The target is YoeB, a putative mRNA interferase from Bacteroidota. Its binding site is largely helical, mixing hydrophobic side chains with acidic and basic ones.

Target sequence: MEDETYKLKYSDEYLNHLKKHLKSGQRKVLAKIDSLLDEIETHPTTGTGQVEPLKGYGERNVYSRRIDKKHRLTYEVFEEERYIEILSAYGHYE

Starting minibinder, 66 residues: NLTLKEKYARAIRILMKLYRAITIEEAKKIMKEFKKEFPYEYKNNEDFKEVKEEMDKLFEEKEAAQ

All structures and binding outcomes here are computed predictions, with no assay behind them. Each mutant is made from and compared with the running best, initially the starting design.

Q: Suppose N44H is introduced into the binder. What happens to its binding?

A: Probably little, so it is not kept. Neither asparagine nor histidine at this helix 3 position makes steady contact with the target.

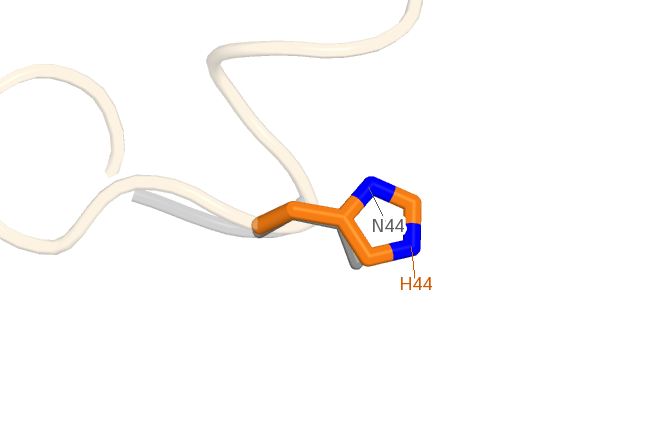
N44H, with no target residue near enough to draw; close-ups show old side chains gray, new ones orange and target residues blue. These views use one predicted model apiece and draw its polar contacts as dashes; the description keeps to bonds found in a majority of the models.

Q: Tell me if M16K compromises binding.

A: Yes, predicted binding suffers greatly. M16, on binder helix 1, rests against target L30, I33 and D34. Lysine hydrogen-bonds to the L30 backbone and reaches target A31, but loses I33. Placing a charge among hydrophobic residues probably costs more than the hydrogen bond repays. Methionine stays.

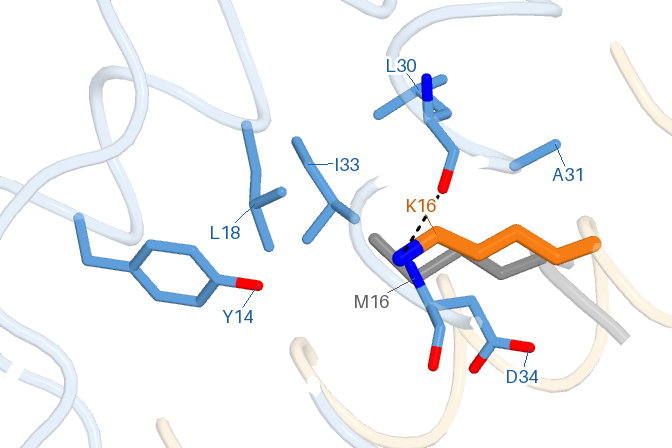
M16K among target Y14, L18, L30, A31, I33 and D34.

Q: Rate Y8F, R20K, I24L and E46P together: helps, hurts, or neutral?

A: Helps, by prediction, and this mutant becomes the running best. On helix 1, F8 lies against target K19 as tyrosine did. Binder K20 keeps the salt bridge to target D34, loses the one to D38, and adds hydrogen bonds to S35 and the A31 backbone. Binder positions 24 and 46 have no lasting target contact. The gain cannot be assigned to any one mutation.

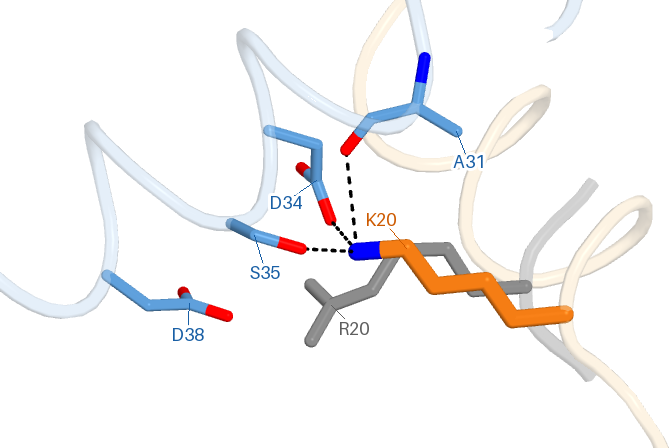
R20K with target A31, D34, S35 and D38.

Q: Say what F59Y does to the interaction with the target.

A: Nothing notable is predicted, so F59 remains. Neither ring at this helix 4 position engages the target steadily.

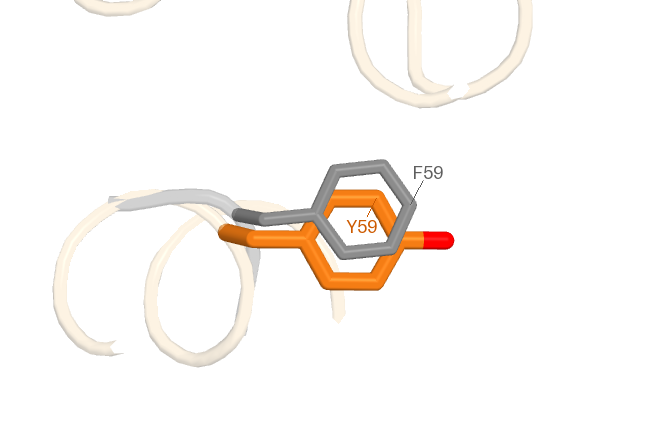
F59Y, with no target residue near enough to draw.

Q: Suppose the binder carries M16W. How does its binding respond?

A: It probably weakens sharply, and the mutation is dropped. Tryptophan meets the same target residues as methionine, L30, A31 and D34, but binder R13 and K20 lose hydrogen bonds to the target backbone. The rigid ring may crowd its neighbours. Together with M16K, this suggests a need for a nonpolar side chain of moderate size.

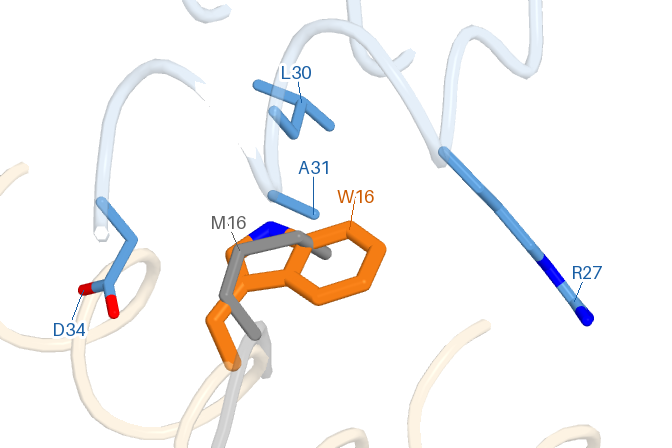
M16W with target R27, L30, A31 and D34.

Q: Tell me if I12M compromises binding.

A: It doesn't; predicted binding strengthens, giving a new running best. On helix 1, isoleucine contacts target L18, whereas methionine spans L18 and L30. Binder M16 also gains target L18 and I33, though it gives up A31. The longer, unbranched side chain seems to fill this hydrophobic patch better.

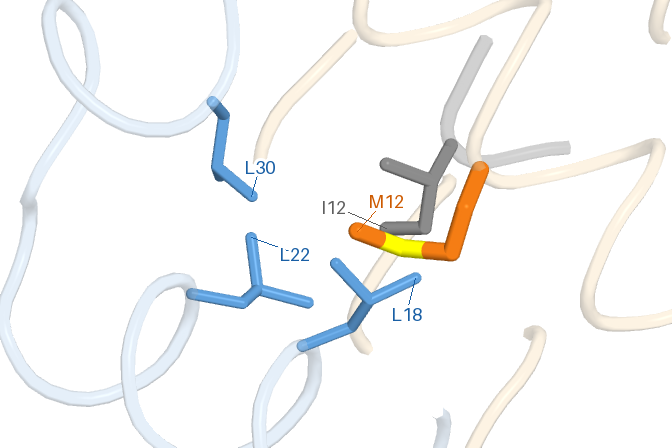
I12M with target L18, L22 and L30.

Q: Rate I22K: helps, hurts, or neutral?

A: Neutral, as modelled, so the binder keeps I22. This loop position makes no sustained contact with the target, whether hydrophobic or charged.

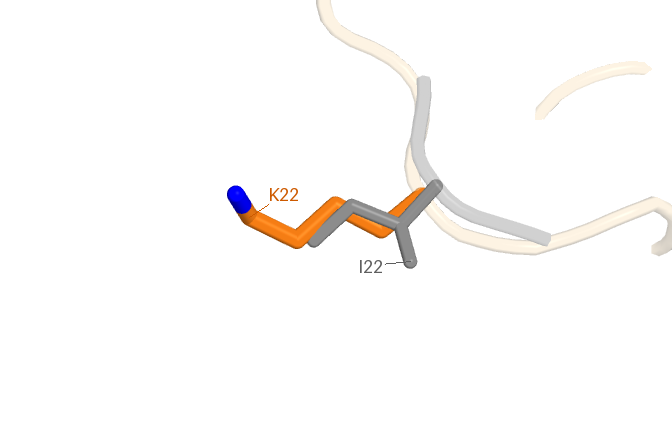
I22K, with no target residue near enough to draw.

Q: Say what E54D does to the interaction.

A: The interaction is expected to hold about as before, and E54 stays. Although shorter, aspartate on helix 4 still touches target L22 and pairs with R27, so either acid appears to serve.

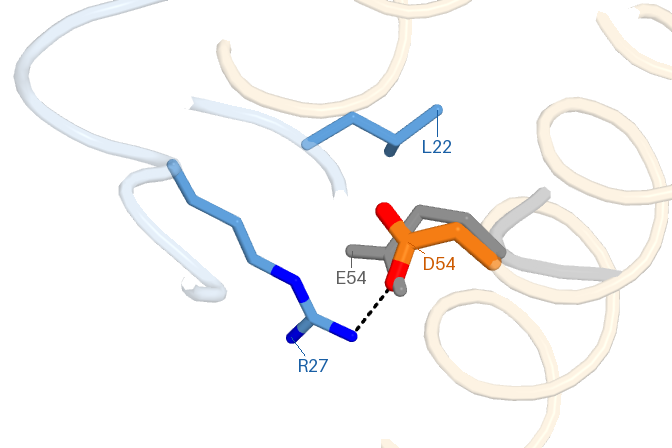
E54D with target L22 and R27.

Q: Suppose R13P is introduced. What happens to binding?

A: It likely becomes far weaker, so arginine stays. From helix 1, R13 forms salt bridges with target D34, D38 and E41 and leans on L37. Proline only grazes D34, and binder M16 loses target L18 and I33. Besides removing the charge, proline lacks a backbone NH and may distort the helix.

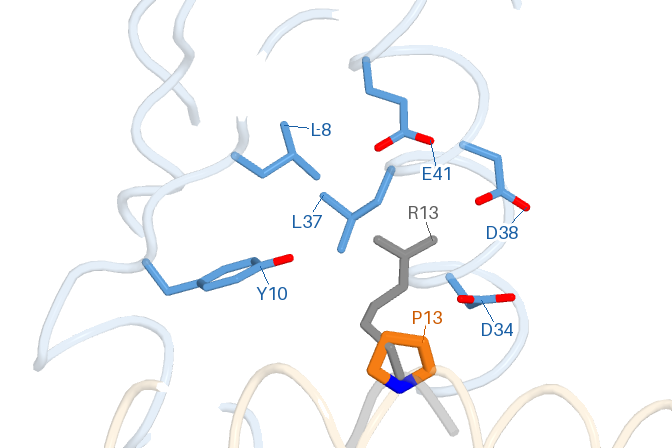
R13P with target Y10, D34, L37, D38 and E41.

Q: Tell me if R13Y, Y19K, K57G and L58M together compromise binding.

A: Yes, severely in the prediction, and none is kept. The mutant cannot be placed reliably on the target, so its contacts are unknown. It gives up the arginine that pairs with the target's acids and the tyrosine lying against target R27 and L30, while glycine may loosen helix 4. Any of these could contribute.

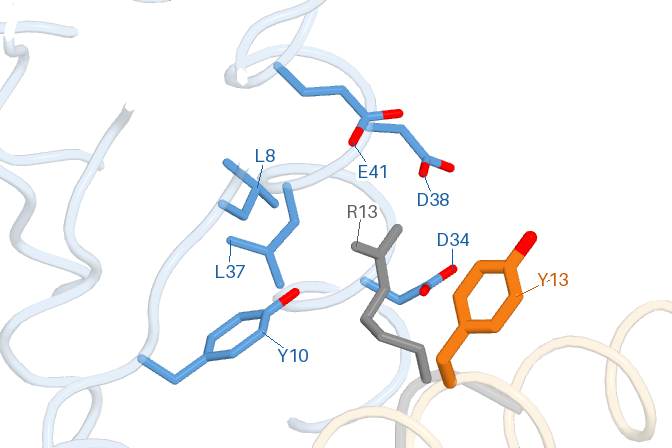
R13Y with target Y10, D34, L37, D38 and E41.

Q: Rate L58Y: helps, hurts, or neutral?

A: It is predicted to help, and joins the running best. Leucine on helix 4 only brushes target R27, while tyrosine settles against it. Aromatic rings pair well with arginine's flat, positive end group, which may explain the gain.

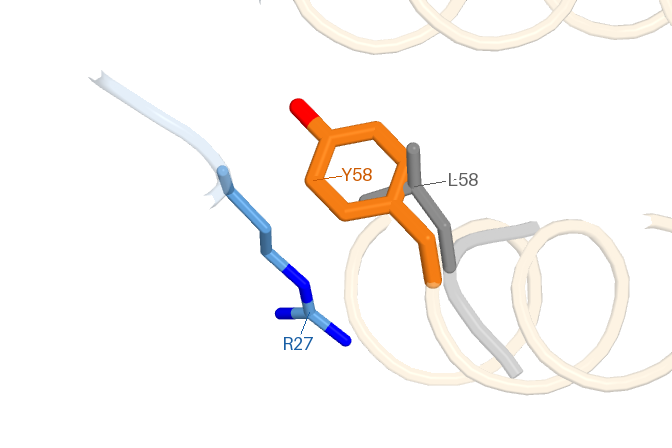
L58Y with target R27.

Q: Say what K5L, R13A, K20E and K57L together do to the interaction.

A: They greatly loosen the modelled interaction and are discarded. Binder L5 loses the salt bridge to target D12, and A13 those to target D34 and D38. Binder E20 puts a negative charge beside those same two acids. K57L removes a positive charge near target R27, but any relief is outweighed. Lost charge pairing is the likely cause, though each mutation's share is unknown.

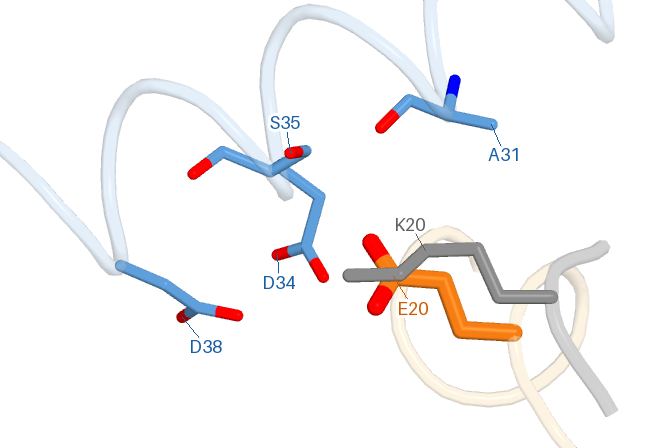
K20E with target A31, D34, S35 and D38.

Q: Suppose the binder carries E50M. What happens to its binding?

A: Probably little changes, so E50 stays. Methionine on helix 4 forfeits the salt bridge to target K23 but still lies against L22 and K23. That bridge seems dispensable while the packing persists.

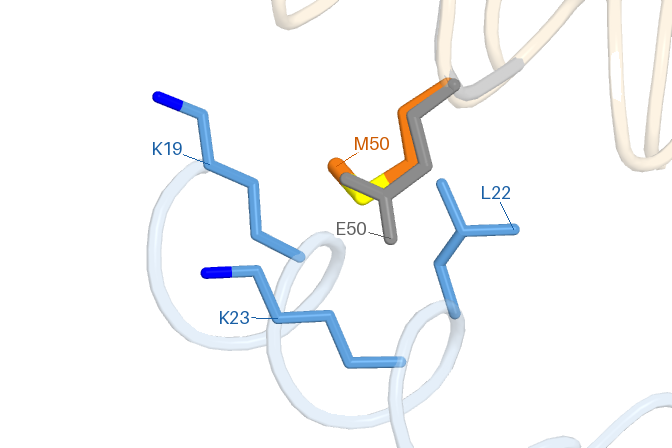
E50M with target K19, L22 and K23.

Q: Tell me if E61L compromises binding.

A: No, predicted binding is about the same, and the running best stands. Leucine on helix 4 trades a salt bridge with target R27 for a glancing touch. Binder E54 and Y58 still engage that arginine, perhaps cushioning the loss.

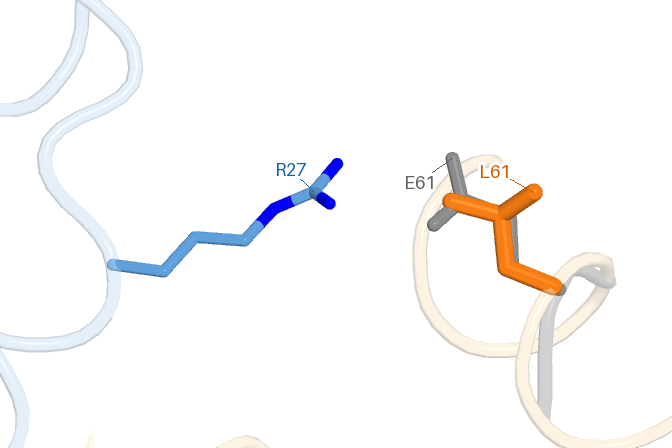
E61L with target R27.

Q: Rate F8P, D47A, E50Y and E61R together: helps, hurts, or neutral?

A: Hurts badly, by prediction, so none is carried forward. Target K19 loses both the ring of binder F8 and its salt bridge with binder D47. Y50 keeps target L22 but loses K23, and binder R61 brings a like charge near target R27. Proline may also disturb helix 1. These effects cannot be separated here.

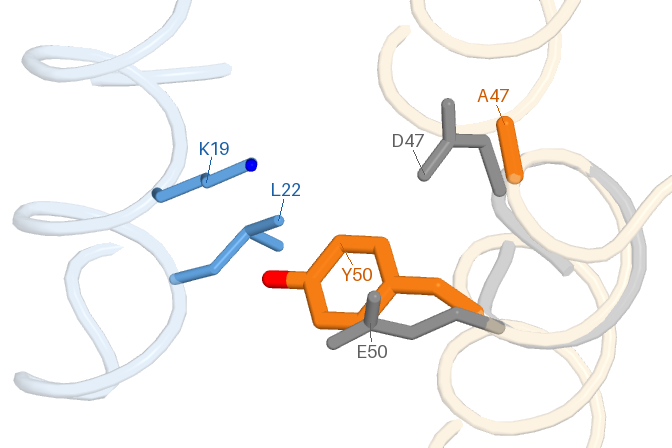
E50Y and D47A with target K19 and L22, the old binder overlaid on the new pose.

Q: Say what V51F does to the interaction.

A: It loosens the computed interaction greatly, so valine stays. V51 on helix 4 just reaches target L22, and phenylalanine makes no steady target contact. Binder M12 loses target L22, M16 loses target L18, and D47 loses its bridge to target K19. The larger ring may disrupt how the binder's helices fit together.

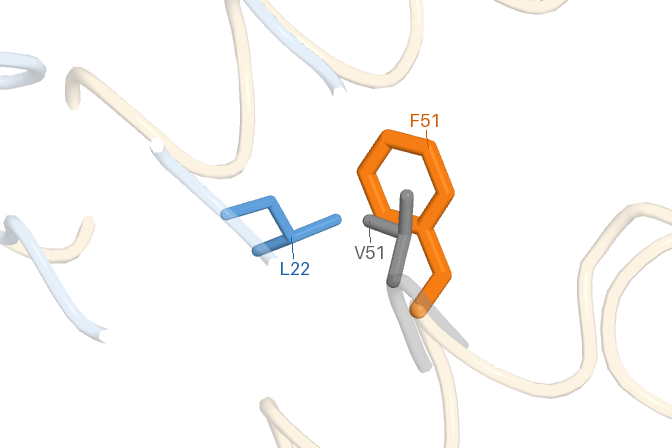
V51F with target L22.

Q: Suppose E61D is introduced. What happens to binding?

A: Probably very little, and E61 is retained. The shorter acid preserves the salt bridge to target R27, at a position that also tolerates leucine.

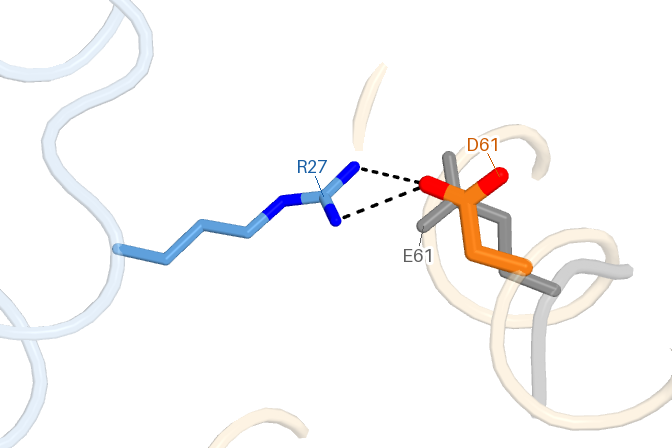
E61D with target R27.

The best design overall carries Y8F, I12M, R20K, I24L, E46P and L58Y. It is predicted to bind far better than the start, with a confidently modelled interface.

Final sequence: NLTLKEKFARAMRILMKLYKAITLEEAKKIMKEFKKEFPYEYKNNPDFKEVKEEMDKYFEEKEAAQ

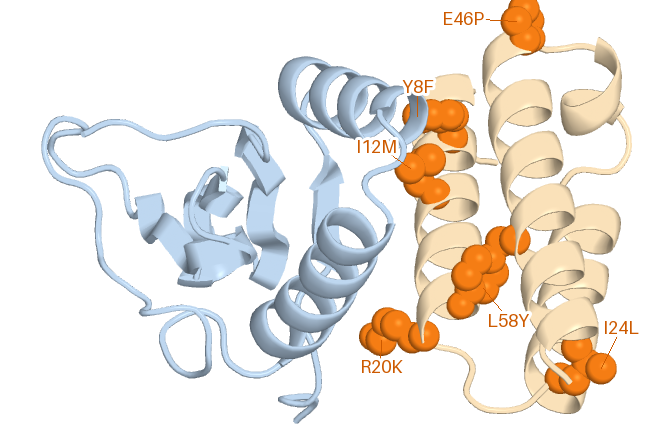
The final complex, target pale blue and binder pale orange, with side chains that differ from the start as orange spheres.

The predictions favor a binder whose helix 1 sets flexible, nonpolar side chains against target L18, L22, L30 and I33. Methionine suits both binder positions 12 and 16. Beside them, positive residues at 13 and 20 match target D34 and D38. Binder K5 pairs with target D12, and binder F8 and D47 hold target K19, although none of these three is tested alone.

On helix 4, the predictions favor tyrosine at 58 against target R27, and a small side chain at 51. Either acid works at 54, and the salt bridges from 50 and 61 can each be spared. They argue against lysine or a bulky ring at 16, proline at 13, a large ring at 51, and combinations that strip several salt bridges or set like charges face to face.